# A nanobody against an AIG2-like protein from Myxococcia

The target was a gamma-glutamylcyclotransferase AIG2-like domain-containing protein from Myxococcia, possibly represented here by a single domain. The site combined helices bearing hydrophobic and acidic side chains with neighbouring loops and strands.

Target sequence: MKRALDWIALYGSLMRGLGGMNSLGISDRMRYVGPCICAGELFDLGGYPGLRLGEARVVGELYAILDPQVLEILDEFEGFDPERPRESLYLRERTDLIDPPQMRAWVYRYNHVPDARARIGSGDWRAHLHSRSGT

Starting nanobody sequence: QVQLVESGGGLVQAGGSLRLSCAASGFTSRRAIFWWYRQAPGKEREWVAAISLKSGRTWYADSVKGRFTISRDNAKNTVYLQMNSLKPEDTAVYYCNVFVFSGHRITGSYWGQGTQVTVSA

The two are predicted to dock like this:
């Protein structure tokens, strides 16, 4: 069994059942570990989410990274360029998870100031999508 | 409607070469990643190579590194897979896939019909 090279918390379209991870071709190079809670605030950026680091709770999924190319592919999808961080749409940063405790993971945080009215109070992208499609 | 059409497959002796083409139409996003996948009989589909439309960065499965090269021609809206030093284990149906996104909104993932590559001993 492959050992994890690193850990990442996903809170948006790449979570299980939303189709993004399979469509992006990385599902067999990552291993689902379980649910997680990131410290921050979640925003609806027009059909996709963005996280800003902070004190509130954001619902996510924790994954083990089994292949270093996964982070490069995710960087391309998220618009993170380590050579041009100021021009990046998201930044990839390590963060301490609220849950599981004492777990550090990569997270993509939104690199711009979102409209405060776009805040998702629940911090839960999956639930947010469900409530919009249900009404 | 996004459409992908693969071509270039065929029968080749081990050690030979083939070039696959994937002609794409029907999307306007410059944010896309093209993938080549393959599926041999009785096996799961596996990715082989990928290229970002925007950056031109490329990625390869370990089994094909040094032998296969993915490339793009933006003027023809076409992605290529140059396959050199072919081995019988490269025998599979090869599929082109494009993953398209806009402002980090996933807009779709689209597949071609596939093209057969057969490598004889």
């Amino acid at each position: 069994m492959k050992r994890a090279l690193d850990w990442i918390a996903l809170y948006g379209s790449l979570m299980r059942g939303l189709g993004g991870m399979n469509s992006l071709g990385i599902s067999d190079r990552m291993r689902y570990v379980g649910p997680c809670i990131c410290a921050g605030e979640l925003f609806d950026l027009g059909g996709y989410p963005g996280l800003r680091l902070g004190e509130a709770r954001v619902v996510g999924e924790l994954y083990a990274i089994l292949d270093p190319q996964v982070l490069e592919i995710l960087d391309e999808f998220e618009g993170f360029d380590p050579e041009r961080p100021r021009e990046s749409l998201y930044l990839r940063e390590r963060t301490d998870l609220i849950d599981p405790p004492q777990m550090r993971a990569w997270v993509y945080r939104y690199n711009h100031v979102p409209d405060a009215r776009a805040r998702i109070g629940s911090g839960d992208w999956r639930a947010h999508l469900h409530s919009r499609s249900g009404t | 409607q996004v459409q992908l059409v693969e071509s270039g497959g065929g029968l080749v002796q081990a050690g030979g070469s083939l070039r696959l083409s994937c002609a794409a139409s029907g999307f306007t996003s410059r944010r896309a990643i093209f993938w080549w996948y393959r599926q041999a009989p009785g096996k799961e589909r596996e990715w082989v190579a990928a290229i970002s439309l925007k950056s031109g960065r490329t990625w390869y499965a370990d089994s094909v590194k040094g032998r296969f090269t993915i490339s793009r021609d933006n003027a023809k809206n076409t992605v290529y897979l140059q396959m050199n030093s072919l081995k019988p284990e490269d025998t599979a149906v090869y599929y082109c896939n494009v993953f398209v996104f806009s402002g980090h909104r996933i807009t779709g993932s689209y597949w071609g019909q596939g093209t057969q590559v057969t490598v004889s001993a």

Residues are numbered sequentially along each chain, without an antibody numbering scheme. Nothing was measured at the bench; every structure and outcome was a computed prediction. Each mutant was made from, and compared with, the best design up to that point, called the working design.

## CDR3 position 99 and the CDR2 face

Phe99→His was predicted to underperform the working design. In CDR3, the third of the binder's recognition loops, Phe99 had rested against target Ser23, Leu24 and Phe77. Histidine kept only Ser23, adding a hydrogen bond to its backbone, while binder Ser109 lost contact with that serine. The new bond apparently did not repay placing a polar ring beside hydrophobic side chains.

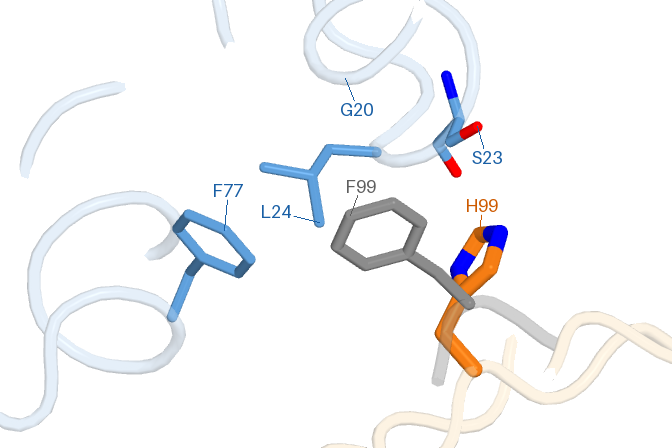
Phe99→His beside target Gly20, Ser23, Leu24 and Phe77, with the old side chain gray, the new one orange and the target's residues blue. Dashes in these pictures mark polar contacts in a single prediction; the text goes by what most predictions agree on, which may be fewer bonds.

For Lys54→Thr, modelled binding held about steady, and the working design kept its lysine. Either side chain at this CDR2 position only grazed target Glu76. Opposite charges need suitable geometry to form a salt bridge, and this lysine seemed to gain little from the nearby acid.

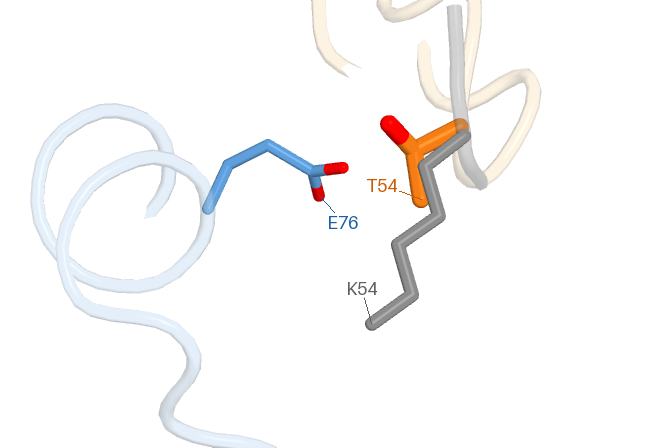
Lys54→Thr beside target Glu76.

With Trp59→Arg included, the binder was expected to fall far behind the working design. Trp59 in CDR2 had lain across target Gln69, Glu72, Ile73 and Glu76, hydrogen bonding to Glu72. The arginine mutant could not be placed reliably on the target. Although a positive charge might look suited to these glutamates, it probably could not replace the broad, rigid indole ring.

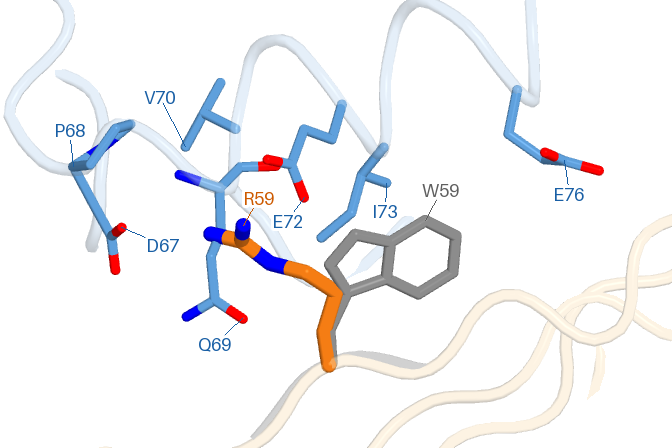
Trp59→Arg laid onto the earlier design's pose, near target residues including Gln69, Glu72, Ile73 and Glu76.

Phe99→Tyr gave a binder predicted to be looser than the working design. Tyrosine still met target Ser23 and Leu24 but no longer Phe77, and binder Ser109 again parted from Ser23. The only chemical difference was a hydroxyl, which may have been too polar or too bulky for this spot.

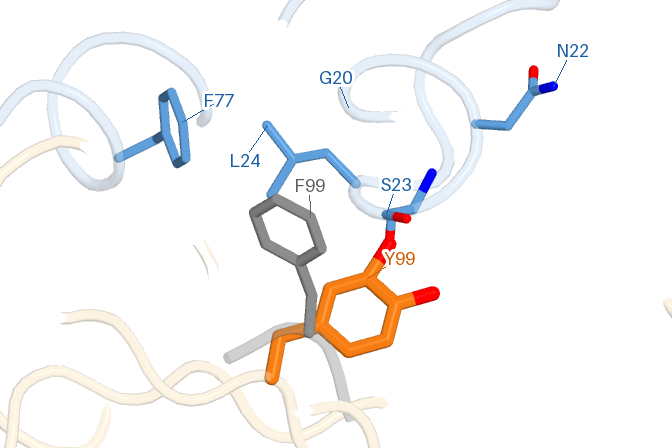
Phe99→Tyr with target Gly20, Asn22, Ser23, Leu24 and Phe77.

Trp59→Leu stood far below the working design in the predictions. In place of the tryptophan's spread from target Gln69 to Glu76, there was no dependable docked arrangement. Leucine is hydrophobic but has neither a flat ring nor a side-chain hydrogen bond donor, suggesting that greasiness alone was insufficient.

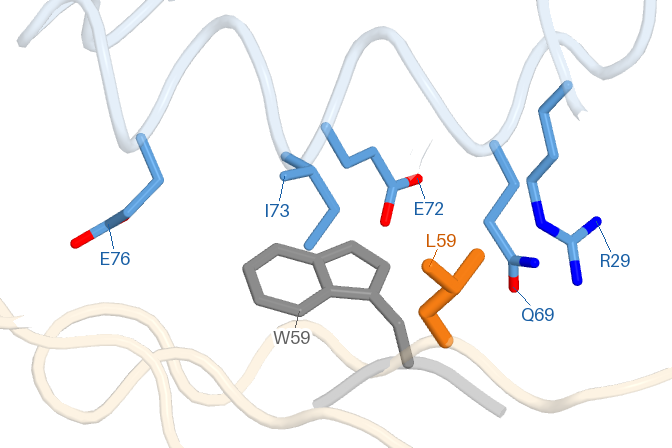
Trp59→Leu with target Arg29, Gln69, Glu72, Ile73 and Glu76.

For Arg57→Leu, computed binding to the target was lower. Arg57 in CDR2 had formed a salt bridge with target Glu72, whereas leucine merely brushed Glu76. A shorter, uncharged side chain presumably had little to offer this acidic stretch of helix.

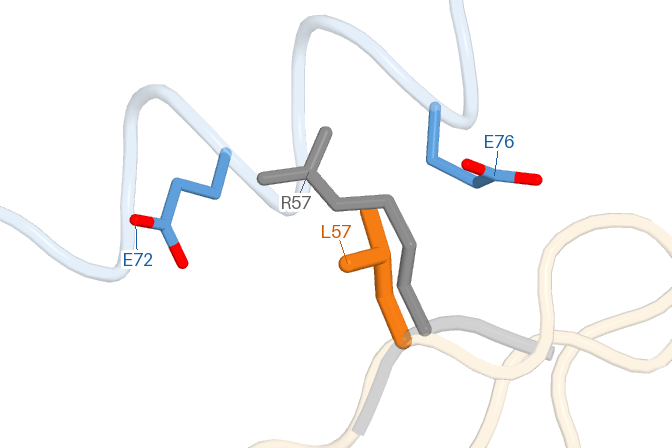
Arg57→Leu beside target Glu72 and Glu76.

Carrying Ser52→Asn, the binder was expected to trail the working design by a wide margin. The small CDR2 serine had nestled against target Glu76 and hydrogen bonded to it. With asparagine, the model settled on no trustworthy complex, so crowding by the larger amide was a plausible explanation that contacts could not confirm.

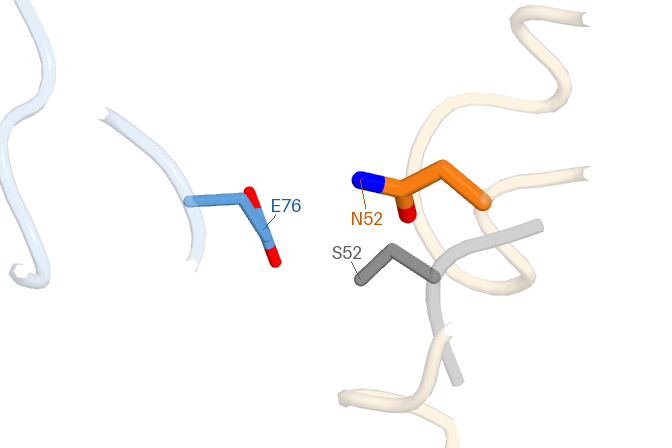
Ser52→Asn beside target Glu76.

## Around target Glu76 and Phe77

Ile106→Leu was predicted to loosen binding relative to the working design. Ile106 in CDR3 had fitted against target Gly20 and Phe77, while leucine made only glancing contact with Ser13 and Phe77. These side chains are isomers, so the likely cause was shape: moving the branch one carbon outward changes which surfaces can meet.

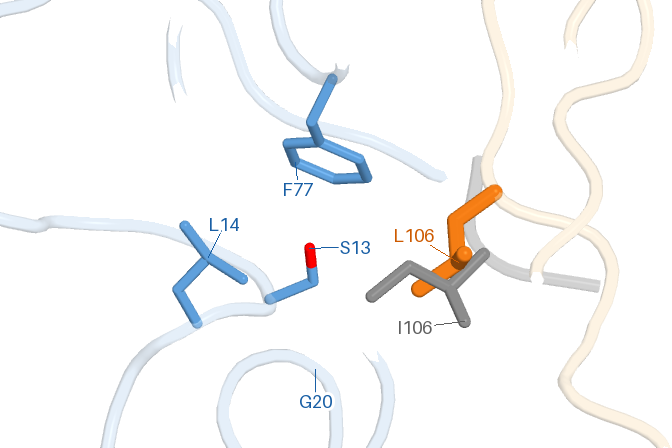
Ile106→Leu with target Ser13, Leu14, Gly20 and Phe77.

Ser52→Ala outperformed the working design in the predictions and was carried forward. Alanine gave up the hydrogen bond to target Glu76 but stayed snug against it. Binder Phe101 also gained contact with Glu76, while binder Ser109 left target Ser23. Together with the asparagine result, this suggested that small size mattered more here than hydrogen bonding. A polar group must shed water to enter an interface, and the bond it makes does not always cover that cost.

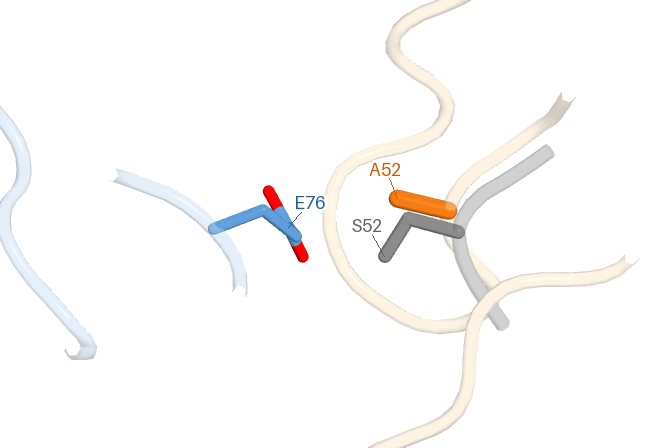
Ser52→Ala beside target Glu76.

## The CDR3 backbone and CDR2 position 59

For Arg105→Pro, predicted binding was far lower than for the working design, which now contained Ala52. Arg105 in CDR3 had leaned on target Tyr48, but the mutant's placement was uncertain. Proline restricts backbone geometry and removes an amide hydrogen, so it may have distorted the loop as well as removing that side-chain contact.

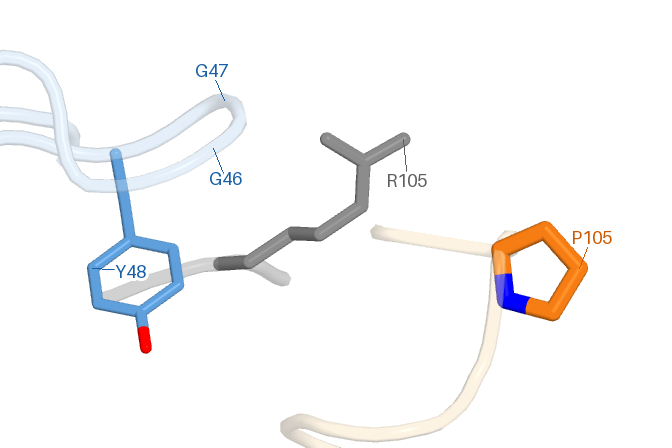
Arg105→Pro laid onto the earlier design's pose, beside target Gly46, Gly47 and Tyr48.

With Asn97→Pro present, the binder was expected to perform far worse than the working design. Asn97, at the base of CDR3, had only skimmed target Ser23, and proline made no consistent contact. However, binder Phe99 lost target Leu24 and Phe77. A residue with little direct role thus appeared to matter through the positioning of its neighbours.

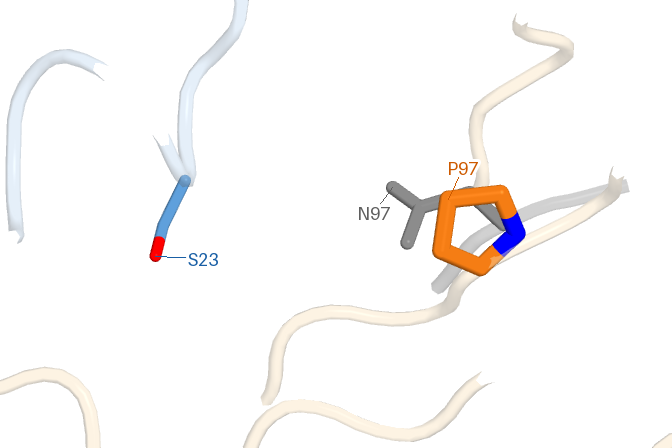
Asn97→Pro near target Ser23.

Trp59→His gave a binder modelled as much looser than the working design. No convincing bound structure emerged to compare with the tryptophan's contacts on target Gln69, Glu72, Ile73 and Glu76. Histidine is aromatic and can donate a hydrogen bond, but is smaller. Taken with arginine and leucine, it pointed to a need for the whole indole surface.

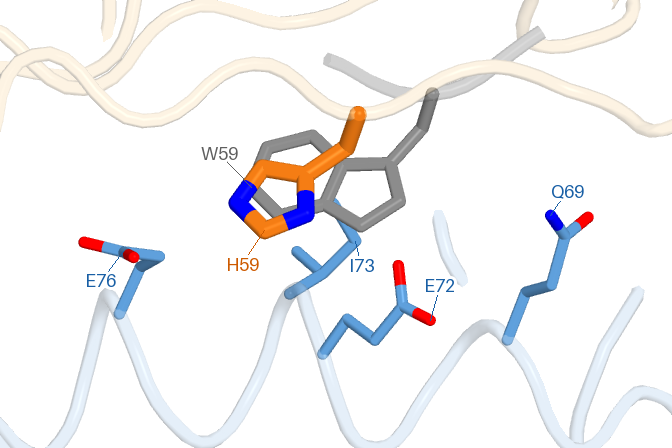
Trp59→His with target Gln69, Glu72, Ile73 and Glu76.

## CDR3 side chains, from target Tyr48 to Leu24

His104→Gln was predicted to outperform the working design and joined Ala52 in it. His104 had contacted target Tyr11, Tyr48, Pro49, Glu78 and Tyr90, hydrogen bonding to Glu78, to the Pro49 backbone and, through its own backbone, to Ser13. Glutamine preserved the Ser13 and Glu78 bonds and reached Phe77, but let go of Tyr11 and Pro49. Binder Arg105 also lost target Tyr48. A flexible amide may have fitted these aromatic and acidic surroundings more comfortably, though the contacts alone did not explain the gain.

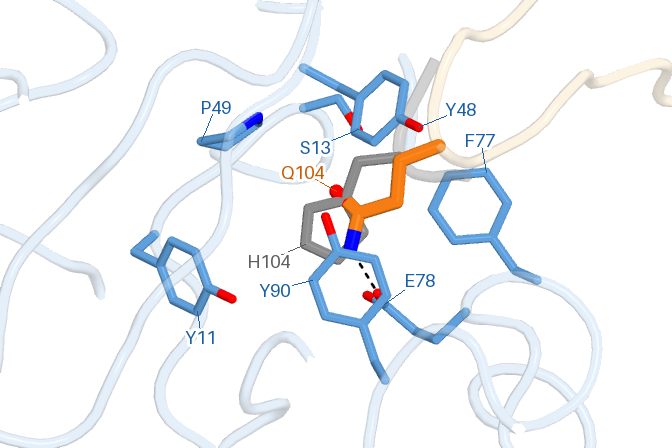
His104→Gln among target Tyr11, Ser13, Tyr48, Pro49, Phe77, Glu78 and Tyr90.

For Phe101→Leu, computed binding dropped sharply. Both side chains touched target Phe77, but elsewhere binder Phe99 lost that residue and binder Trp35 lost target Gly25. The ring at 101 may have provided an aromatic pairing that also steadied the surrounding interface, a role leucine could not fill simply by touching the same partner.

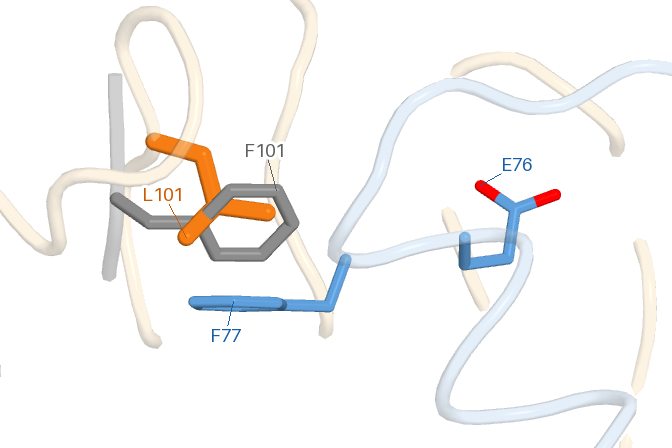
Phe101→Leu beside target Glu76 and Phe77.

With Phe99→Tyr introduced alongside Ala52 and Gln104, the binder was expected to lag far behind the working design. Of the phenylalanine's target partners, Ser23, Leu24 and Phe77, tyrosine now retained only Ser23. The penalty was larger than before, showing how a mutation's predicted cost can depend on the rest of the sequence.

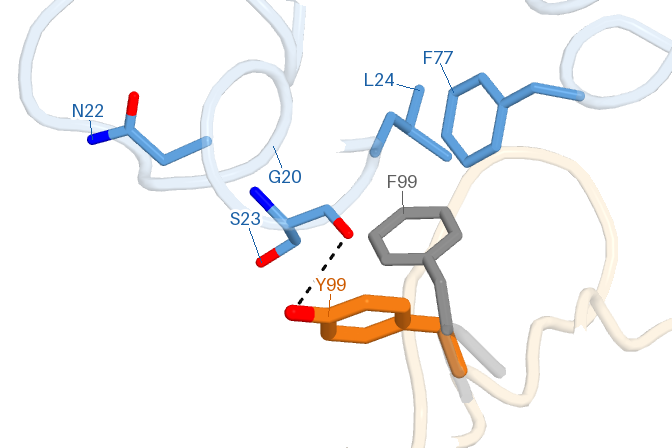
Phe99→Tyr near target Gly20, Asn22, Ser23, Leu24 and Phe77.

Phe99→Val gave a binder predicted to be tighter, and it became the working design. Valine only lightly touched target Ser23 and Leu24 and did not reach Phe77, so its own contacts did not explain the gain. Around it, binder Ile106 gained target Leu24, binder Arg105 regained target Tyr48, and binder Trp47 took over from Trp35 against target Gly25. Binder Arg31 lost a hydrogen bond to the target's Glu76 backbone, and binder Arg57 lost its salt bridge with target Glu72. A small nonpolar residue may have let its neighbours settle more favorably, whereas histidine and tyrosine had kept a ring and added polarity.

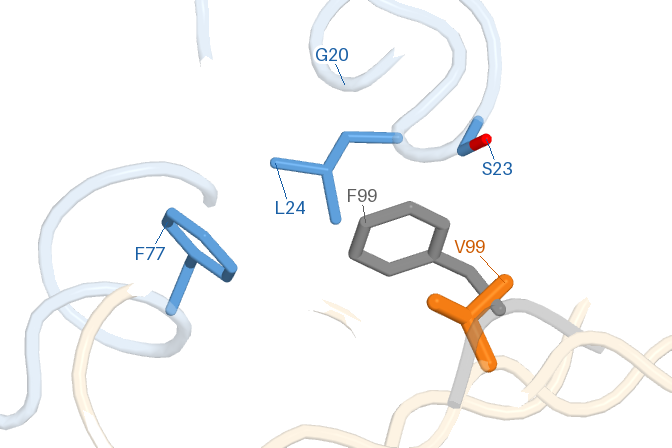
Phe99→Val with target Gly20, Ser23, Leu24 and Phe77.

## CDR1 against the target's helices

Ile33→Trp stood far below the working design in the predictions. Ile33 in CDR1 had rested on target Glu76, and tryptophan also reached Leu24, Ile73 and Phe77. Binder Trp35, Val99 and Phe101 gained contact with target Gly25, Ser23 and Leu24, respectively. However, Trp35 lost target Ile73, and Trp47 in the binder's framework lost both its packing and its hydrogen bond with target Gly25. The bulky ring probably made its contacts by shifting the binder out of a better fit.

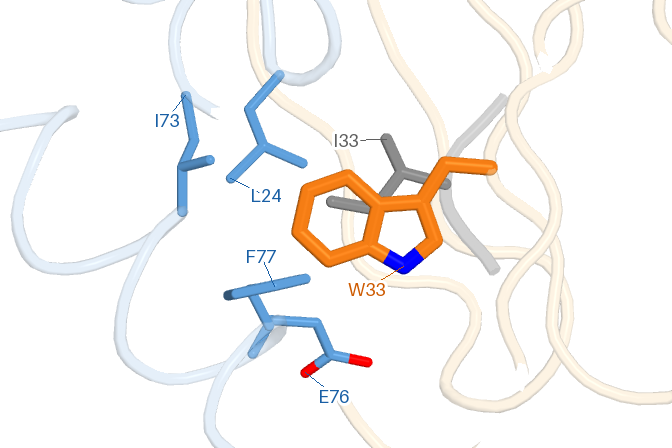
Ile33→Trp with target Leu24, Ile73, Glu76 and Phe77.

For Ile33→Phe, modelled binding was lower, though less severely than with tryptophan. Phenylalanine likewise extended beyond target Glu76 to Leu24, Ile73 and Phe77, and binder Arg57 recovered its salt bridge with target Glu72. Yet binder Trp47 again lost its hold on target Gly25, and binder Phe101 left target Glu76. The penalty grew with ring size, consistent with crowding, and isoleucine stayed.

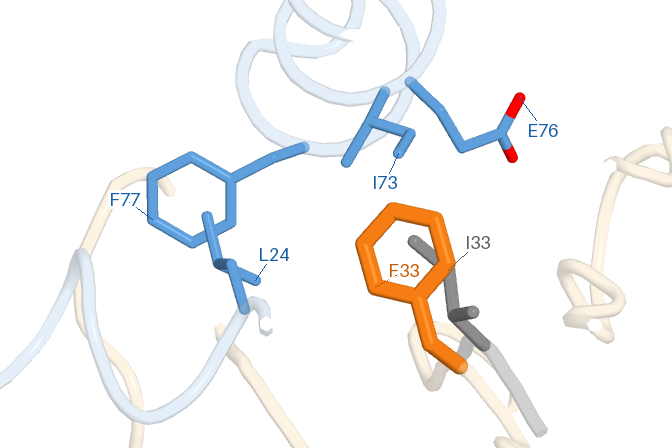
Ile33→Phe with target Leu24, Ile73, Glu76 and Phe77.

## The interface as a whole

The best design overall carried Ser52→Ala/Phe99→Val/His104→Gln. It was predicted to be far better than the starting nanobody, and its interface was modelled with confidence.

Final nanobody sequence: QVQLVESGGGLVQAGGSLRLSCAASGFTSRRAIFWWYRQAPGKEREWVAAIALKSGRTWYADSVKGRFTISRDNAKNTVYLQMNSLKPEDTAVYYCNVVVFSGQRITGSYWGQGTQVTVSA

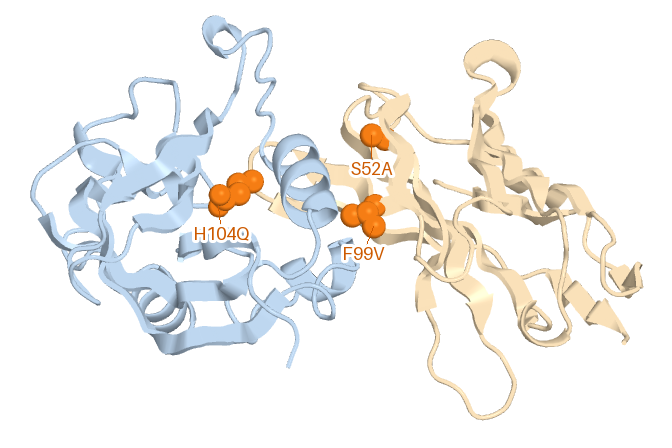
The whole final complex, with the target pale blue, the binder pale orange and the side chains that differ from the start shown as orange spheres.

The predictions favored a binder that covered the target's helical face from Gln69 to Phe77 with closely fitting side chains: tryptophan at binder position 59, phenylalanine at 101 and isoleucine at 106. Arginine was preferred to leucine at 57, although its salt bridge did not persist. Glutamine at 104 suited the region around target Ser13, Tyr48, Glu78 and Tyr90. Binder Arg31, Trp35, Trp47, Ser55 and Tyr60 also made contacts, but were never varied.

Between the large side chains, the predictions favored compact nonpolar residues: alanine at 52, valine at 99 and isoleucine at 33. They disfavored replacing the rings at 59 and 101, proline at 97 or 105, polar rings at 99, asparagine at 52 and aromatic bulk at 33, even where a mutation offered an extra hydrogen bond or a wider reach across the target.